The target is an NAD(P)H dehydrogenase (quinone) from Pseudomonadota, and the sequence used here may be a single domain of it.

Target: MHTLVVVAHPTPGSLTHSLAKSIVGTLSSSKTKHTVDLLDLYAENFNPLFSDRDMATYRKEAEPPADVIAQQKRIEAAQSLVLVFPIHWWGMPAVLKGWVDRVFTNGWAFDWSPETGAQKKLKGLEVHVLCIGGASSGTYVRHGYEASIKKIIGEGLFDYTGASVGSFHVVGDSESPEKNADIMEKAGTLSRLILDQS

Starting nanobody: QVQLQESGGGLVEAGGSLRLSCLGSGLASEVWVVGWFRQAPGKEREFVASIYLKSGKTNYADSVKGRFTISRDNAKNTVYLQMSSLKPEDTAVYYCAGFMPFPRQVWGQGTQVTVSS

Here is the predicted structure of the unmutated complex.
Amino acid sequence: MHTLVVVAHPTPGSLTHSLAKSIVGTLSSSKTKHTVDLLDLYAENFNPLFSDRDMATYRKEAEPPADVIAQQKRIEAAQSLVLVFPIHWWGMPAVLKGWVDRVFTNGWAFDWSPETGAQKKLKGLEVHVLCIGGASSGTYVRHGYEASIKKIIGEGLFDYTGASVGSFHVVGDSESPEKNADIMEKAGTLSRLILDQS
Amino acid sequence: QVQLQESGGGLVEAGGSLRLSCLGSGLASEVWVVGWFRQAPGKEREFVASIYLKSGKTNYADSVKGRFTISRDNAKNTVYLQMSSLKPEDTAVYYCAGFMPFPRQVWGQGTQVTVSS
């Protein structure tokens, strides 16, 4: 079993990074043979800017750029994909959104044409999402932001491409240190789900 | 915003020919691919033909290959469907659709084609 963990936070000491490290540690230290690839989008300087070259890939006019192909190969090697990120403006931070924009191409993540419509190409990939925000967890629920985040990312991206969502945690109170143990428990739950599938 | 208008439909005898047009302001600059679709009464809409506006690559449903030709005139923002050897089973409302990146699409209102025996 192989898991790709994607973390997107500019600060190495952040709670986001702590959560990613906890997941990597739990998966890597399991009695089951489990390998983990950690993609730190900031540390690897992933370029999030969608260009004309990326548009040509979307239109099926060219092969993806080499950096996109490298990312796709990392995903293809994995049975599980884990996204760990802070909530920026009720969604993904820019570098993660850019990774999605450029990596999940027509012809690889889905295959669309006027003849067939969209065909799903990521069946067999299981995805887990852990995103954290500064507002209270109740705020995300009461204002419908939790439901909206899950709809855009869970349905709009992963269901659309055929990936299955194993867990999706939208967790508030990231600026409240007394809540850190509860937030870290979400990382543990996520890791156990992945290990139980192997 | 691209808005599509079909024209050229009508009544024609079996074996005859008809040319449909799909006109859209900004079609050639904003639309990646144009498709023609048709829907007979009580049936689901089906694909007929498509053309990629930059490359000129075309695709056809098996039922129309050799009889229909799709073409474009990017300078006039127009896509054509030349239909020949028409059969009664080609009777339908014909729609053009423009497809844009990040699953955006626009549809025309449709034009009726009726093929009499």
């Amino acid at each position: 079993m192989h898991t790709l963990v994607v973390v997107a936070h500019p600060t190495p000491g952040s709670l986001t990074h702590s959560l990613a490290k906890s997941i990597v540690g739990t998966l890597s230290s399991s009695k089951t043979k489990h390998t983990v690839d950690l993609l730190d989008l900031y540390a690897e300087n992933f370029n999030p800017l969608f260009s004309d070259r990326d548009m040509a890939t979307y239109r099926k006019e060219a092969e993806p750029p080499a950096d996109v192909i490298a990312q796709q190969k990392r995903i293809e090697a994995a049975q599980s994909l884990v996204l760990v990120f802070p909530i920026h403006w009720w969604g993904m931070p820019a570098v993660l959104k850019g990774w999605v924009d450029r990596v999940f191409t027509n012809g690889w993540a889905f295959d669309w044409s006027p003849e067939t419509g969209a065909q799903k190409k990521l069946k067999g990939l299981e995805v887990h999402v852990l995103c954290i925000g500064g507002a209270s967890s109740g705020t995300y629920v009461r204002h419908g932001y939790e439901a909206s985040i899950k709809k855009i990312i869970g349905e709009g991206l992963f269901d659309y491409t055929g990936a299955s969502v194993g867990s999706f945690h939208v967790v508030g109170d990231s600026e409240s240190p007394e809540k850190n143990a509860d937030i870290m428990e979400k990382a543990g739950t996520l890791s156990r789900l992945i290990l139980d599938q192997s | 915003q691209v808005q599509l208008q079909e024209s050229g439909g009508g009544l024609v005898e079996a074996g005859g020919s008809l040319r449909l047009s799909c006109l859209g302001s900004g079609l050639a600059s904003e639309v990646w691919v144009v498709g023609w679709f048709r829907q007979a009464p009580g049936k689901e809409r089906e694909f007929v033909a498509s053309i990629y506006l930059k490359s000129g690559k075309t695709n056809y449903a098996d039922s129309v290959k050799g009889r229909f030709t799709i073409s474009r005139d990017n300078a006039k923002n127009t896509v054509y469907l030349q239909m020949s050897s028409l059969k009664p089973e080609d009777t339908a409302v014909y729609y053009c659709a423009g497809f844009m990146p990040f699953p955006r699409q626009v549809w025309g209102q449709g034009t009726q084609v009726t093929v009499s025996s």

The site joins two stretches of the target, one running from Phe50 through helical Met55, Tyr58 and Arg59 to Glu61, the other including Trp112 on a strand and Pro114 and Glu115 in a loop. The nanobody meets it with all three complementarity-determining regions (CDRs) and part of its framework. Numbering is sequential along each chain, not by an antibody scheme. All structures are computed, and effects on binding are predicted from them rather than measured. Each design is compared with the reference, the best design so far.

## Design 1: F99L

Phe99, in the binder's CDR3, rests against the target's Trp112 and Pro114. The F99L variant shows poorer predicted binding and is set aside. It cannot be placed reliably on the target, so the cause is uncertain.

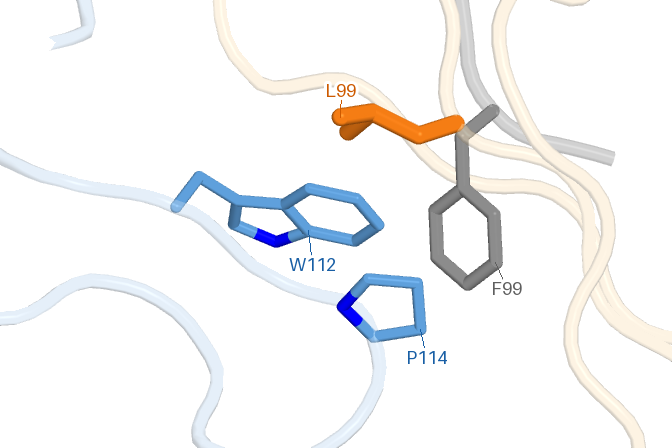
F99L, with the old side chain in gray, the new in orange, and target Trp112 and Pro114 in blue. Each close-up shows one of several predicted models, with close polar atoms joined by dashes; the discussion ignores those that don't recur across predictions.

## Design 2: F99E

Glutamate now replaces the same ring. The F99E variant, modelled in complex with the target, seems about equal as a binder, and the reference stands. Glu99 touches target Trp112 but not Pro114. Two new contacts may compensate: binder Ser29 makes a backbone hydrogen bond to target Arg59, and binder Trp32 meets target Lys60.

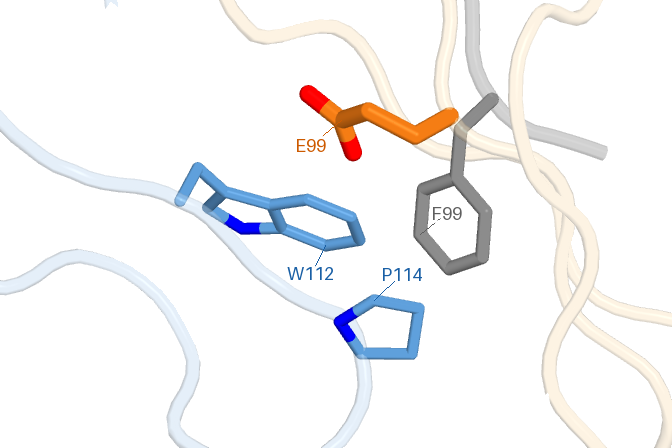
F99E beside target Trp112 and Pro114.

## Design 3: N59E

The binder's Asn59, in CDR2, hydrogen-bonds to target Glu115. The N59E variant is a keeper: predicted to bind better, it becomes the reference. Glu59 puts a negative charge near that of Glu115, normally unfavorable, so the local contact does not explain the gain. Elsewhere, binder Phe102 gains target Met55, while binder Val33 leaves target Trp112.

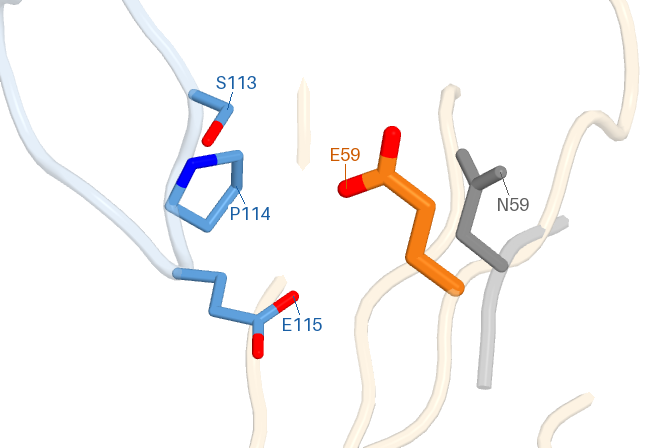
N59E beside target Ser113, Pro114 and Glu115.

## Design 4: W32Q

Trp32, in CDR1, lies against target Arg59 and Trp112 and hydrogen-bonds to the Arg59 backbone. The W32Q variant shows much poorer predicted binding. No dependable pose emerges, but glutamine plausibly lacks the broad, flat surface that the indole ring supplies.

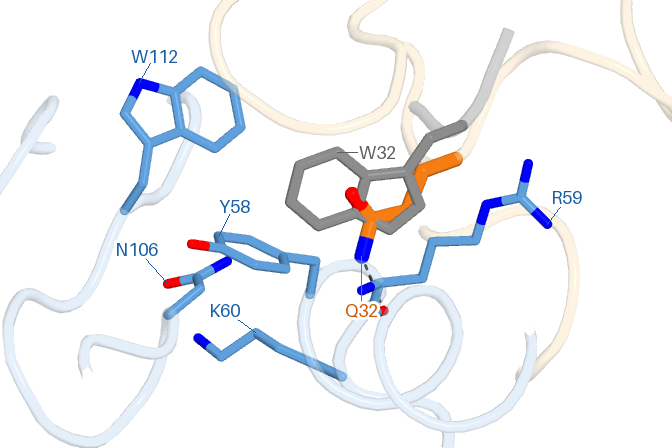
W32Q amid target Tyr58, Arg59, Lys60, Asn106 and Trp112.

## Design 5: K54H

Lys54, in CDR2, forms a salt bridge with target Glu61. Modelled in the complex, the K54H variant is seemingly a weaker binder. His54 only grazes target Arg59 and Glu61, and is probably too short and too seldom charged to replace lysine.

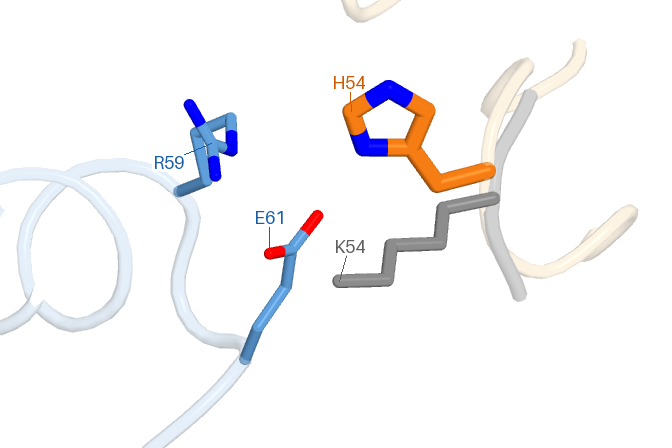
K54H beside target Arg59 and Glu61.

## Design 6: W32K

Lysine replaces the binder's Trp32, the ring that meets target Arg59 and Trp112. The W32K variant is dropped, as it is predicted to bind far worse. Its placement is uncertain. Loss of the ring is a likely cause, perhaps compounded by a positive charge near Arg59.

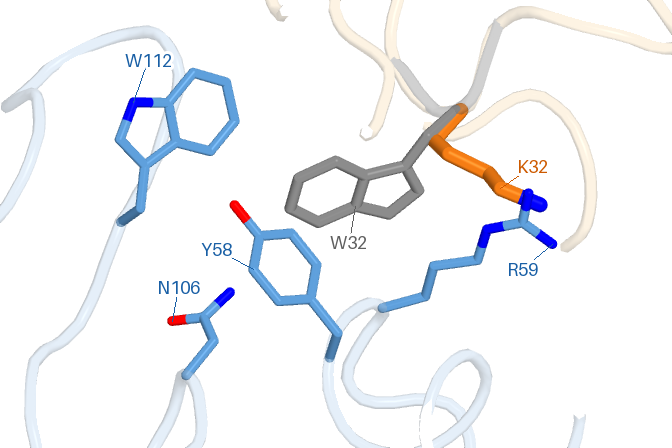
W32K laid onto the earlier design's pose, with target Tyr58, Arg59, Asn106 and Trp112.

## Design 7: Y52V

Tyr52, in CDR2, only brushes target Trp112, Ser113 and Pro114. The Y52V variant shows essentially unchanged predicted binding, and tyrosine stays. Val52 makes no persistent target contact, which suggests that the ring contributes little in this reference.

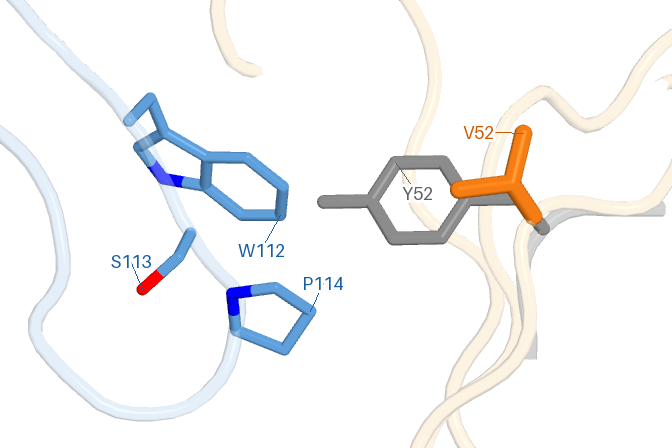
Y52V beside target Trp112, Ser113 and Pro114.

## Design 8: W32Y

Tyrosine takes the place of binder Trp32 against target Arg59 and Trp112. The modelled W32Y variant is seemingly a stronger binder and becomes the reference, with N59E retained. Tyr32 packs against target Tyr58 and Arg59. The hydrogen bond to the Arg59 backbone is gone, as is binder Lys54's salt bridge. The smaller ring may fit the helix better, though the contacts alone do not establish why.

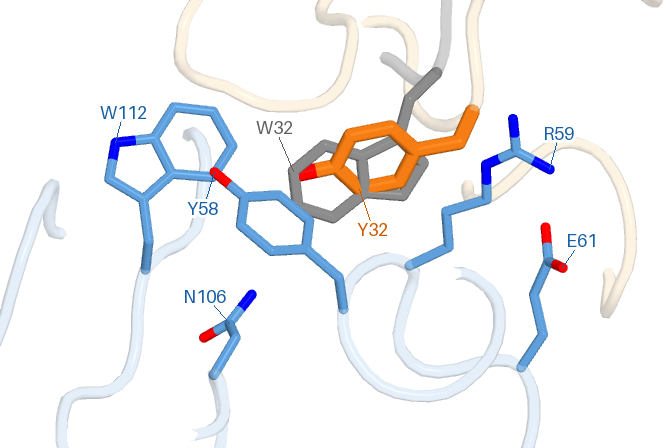
W32Y amid target Tyr58, Arg59, Glu61, Asn106 and Trp112.

## Design 9: F99V

Valine replaces binder Phe99, which spans target Trp112 and Pro114. The F99V variant is discarded, with far weaker binding predicted. Val99 keeps only Trp112, which binder Gln105 now also touches, and binder Phe102 loses target Met55. A short, branched side chain may both underfill the site and shift CDR3.

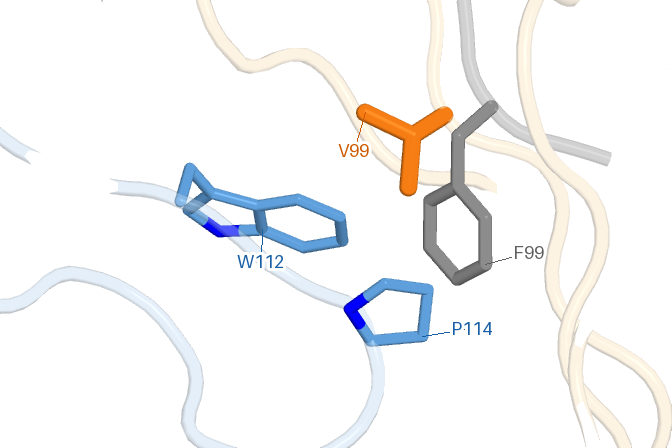
F99V beside target Trp112 and Pro114.

## Design 10: P103F

Pro103, in CDR3, makes only glancing contact with target Tyr58. The P103F variant shows better predicted binding, and the mutation joins N59E and W32Y in the reference. Phe103 reaches target Phe110 and Tyr160, probably burying aromatic surface that proline leaves uncovered.

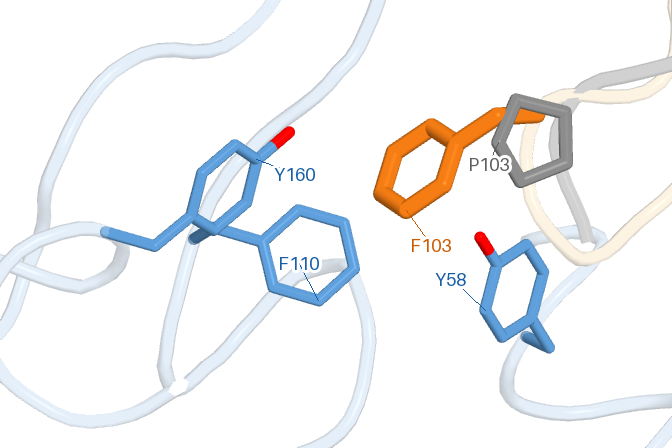
P103F beside target Tyr58, Phe110 and Tyr160.

## Design 11: Y52S

In the present reference, binder Tyr52 leans on target Lys60. The Y52S variant, modelled with the target, appears to be a weaker binder. Ser52 has no lasting contact, although binder Phe103 gains target Trp112. The contrast with Y52V may arise because tyrosine now has a contact to lose, or because serine is smaller and more polar than valine.

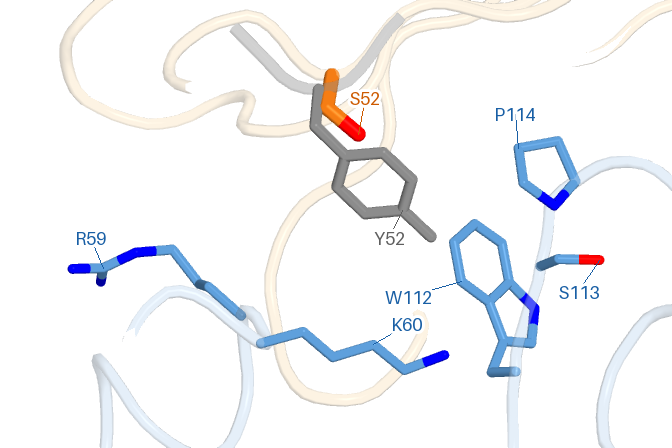
Y52S amid target Arg59, Lys60, Trp112, Ser113 and Pro114.

## Design 12: Y32H

Binder Tyr32, now resting on target Arg59, becomes histidine. The Y32H variant is rejected, being predicted to bind much worse. His32 still touches Arg59, and binder Lys54 regains its salt bridge, but binder Tyr52 loses target Lys60. The small, polar imidazole seems a poor substitute for a larger ring.

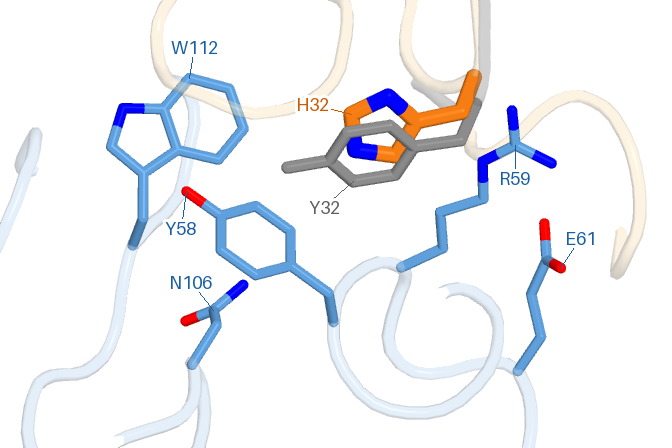
Y32H amid target Tyr58, Arg59, Glu61, Asn106 and Trp112.

## Design 13: Y32E

Glutamate replaces binder Tyr32 beside the target's positively charged Arg59. The Y32E variant shows far poorer computed binding. Glu32 packs against Arg59 without forming a salt bridge, and the neighboring contacts shift as with histidine. Opposite charge apparently cannot make up for the ring.

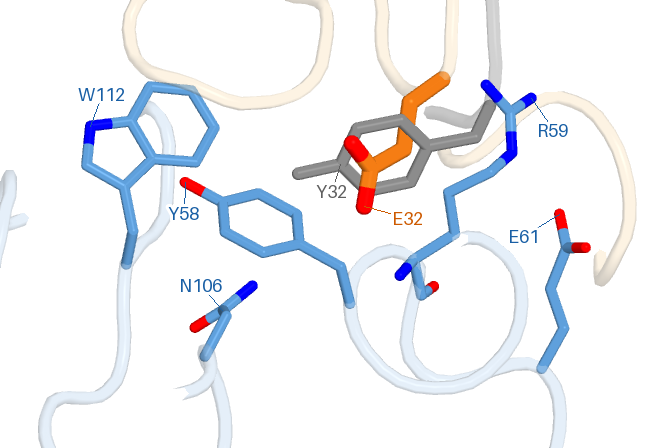
Y32E amid target Tyr58, Arg59, Glu61, Asn106 and Trp112.

## Design 14: F103L

Binder Phe103 sits against target Phe110 and Tyr160. In the modelled complex, the F103L variant is seemingly no different as a binder, so phenylalanine remains. Leu103 settles on target Trp112 instead, suggesting that one hydrophobic contact can stand in for another.

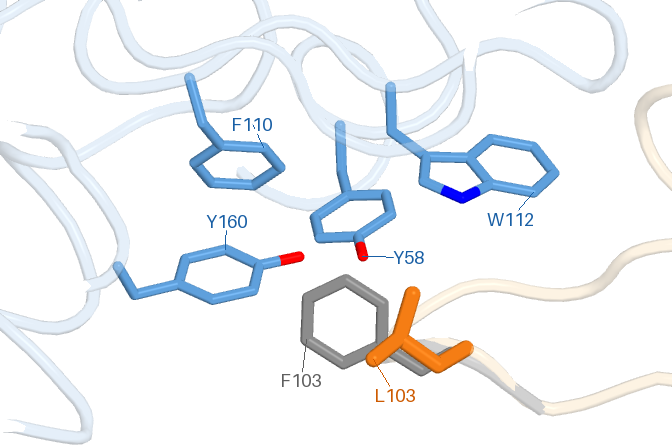
F103L amid target Tyr58, Phe110, Trp112 and Tyr160.

## Design 15: F99L

Leucine again replaces binder Phe99 at target Trp112 and Pro114, now in the triply mutated reference. This F99L variant is dropped, with much weaker binding expected. Leu99 holds Trp112 but misses Pro114. Binder Lys54's restored salt bridge and a new backbone hydrogen bond from binder Phe103 to target Tyr58 apparently do not repay the lost packing.

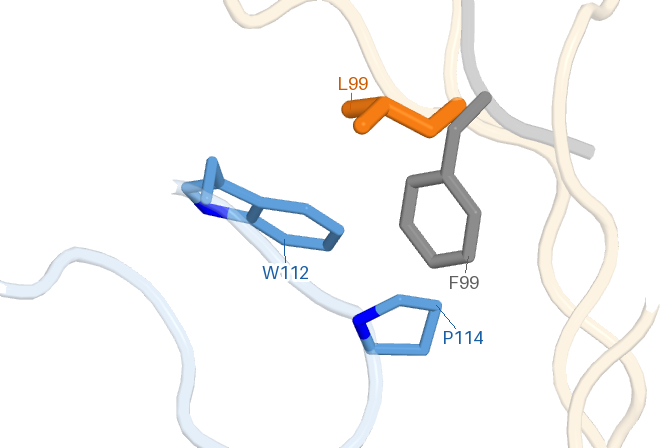
F99L beside target Trp112 and Pro114.

## Design 16: F103M

Methionine replaces binder Phe103, the partner of target Phe110 and Tyr160. The F103M variant shows about the same predicted binding, and the reference is unchanged. Like leucine, Met103 contacts target Trp112, so hydrophobic bulk may matter more here than aromaticity.

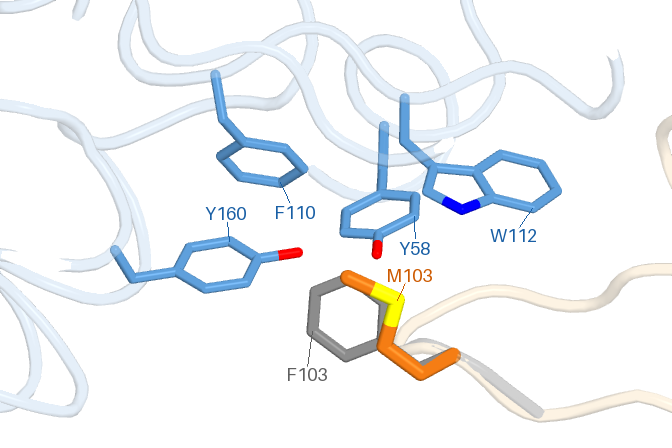
F103M amid target Tyr58, Phe110, Trp112 and Tyr160.

## Design 17: Y32L

Leucine replaces binder Tyr32 against target Arg59. The Y32L variant, as modelled, seems a far weaker binder. Leu32 retains that contact, binder Val33 gains target Trp112, and Lys54's salt bridge returns, while binder Tyr52 leaves target Lys60. Hydrophobicity alone appears insufficient, perhaps because arginine packs better on an aromatic face.

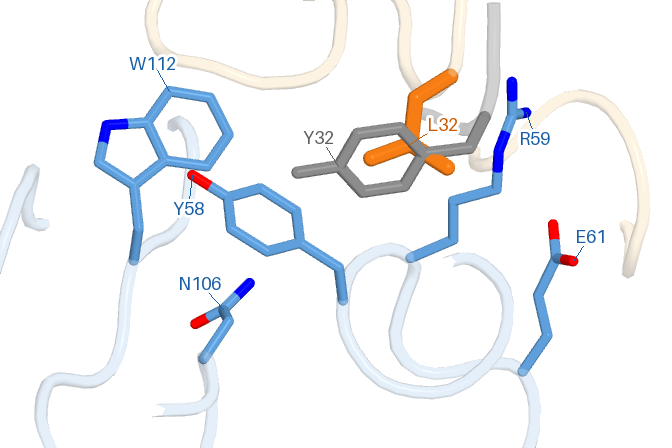
Y32L amid target Tyr58, Arg59, Glu61, Asn106 and Trp112.

## Design 18: F102L

Phe102, in CDR3, nestles among target Phe50, Met55 and Tyr58 and makes a backbone hydrogen bond to Tyr58. The F102L variant is set aside, as it is predicted to bind worse. Leu102 preserves the hydrogen bond but none of the packing, implying that the ring is what fills this hydrophobic patch.

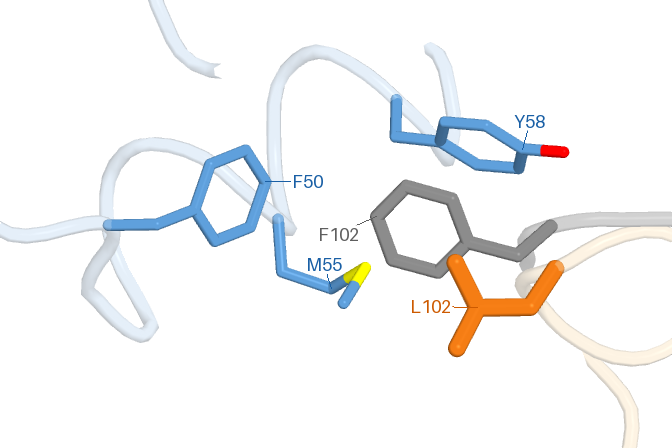
F102L beside target Phe50, Met55 and Tyr58.

## What the target wants from a binder

The best design overall is design 10, which carries W32Y, N59E and P103F. It is predicted to bind far better than the starting nanobody, and its interface is modelled with confidence.

Final nanobody: QVQLQESGGGLVEAGGSLRLSCLGSGLASEVYVVGWFRQAPGKEREFVASIYLKSGKTEYADSVKGRFTISRDNAKNTVYLQMSSLKPEDTAVYYCAGFMPFFRQVWGQGTQVTVSS

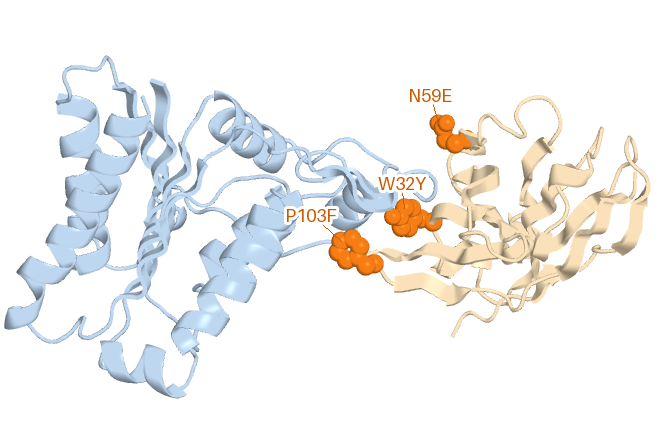
The final complex, with the target in pale blue, the binder in pale orange, and side chains that differ from the start as orange spheres.

The predictions favor an interface carried by aromatic side chains at binder positions 32, 99 and 102. Position 32 calls for a large ring against target Arg59, with tyrosine ahead of tryptophan. Phenylalanine suits position 99, where it spans target Trp112 and Pro114, although glutamate roughly matches it in the starting design. Phenylalanine also suits position 102, against target Phe50, Met55 and Tyr58. Position 103 is more permissive: phenylalanine improves on proline, and leucine and methionine do about as well as phenylalanine.

In CDR2, the predictions favor keeping Tyr52 beside target Lys60 and Lys54 beside target Glu61. They also prefer glutamate to asparagine at binder position 59, for reasons the contacts leave unclear. The substitutions they disfavor are serine at 52, histidine at 54 and leucine at 102, and more strongly leucine or valine at 99 and glutamine, lysine, histidine, glutamate or leucine at 32.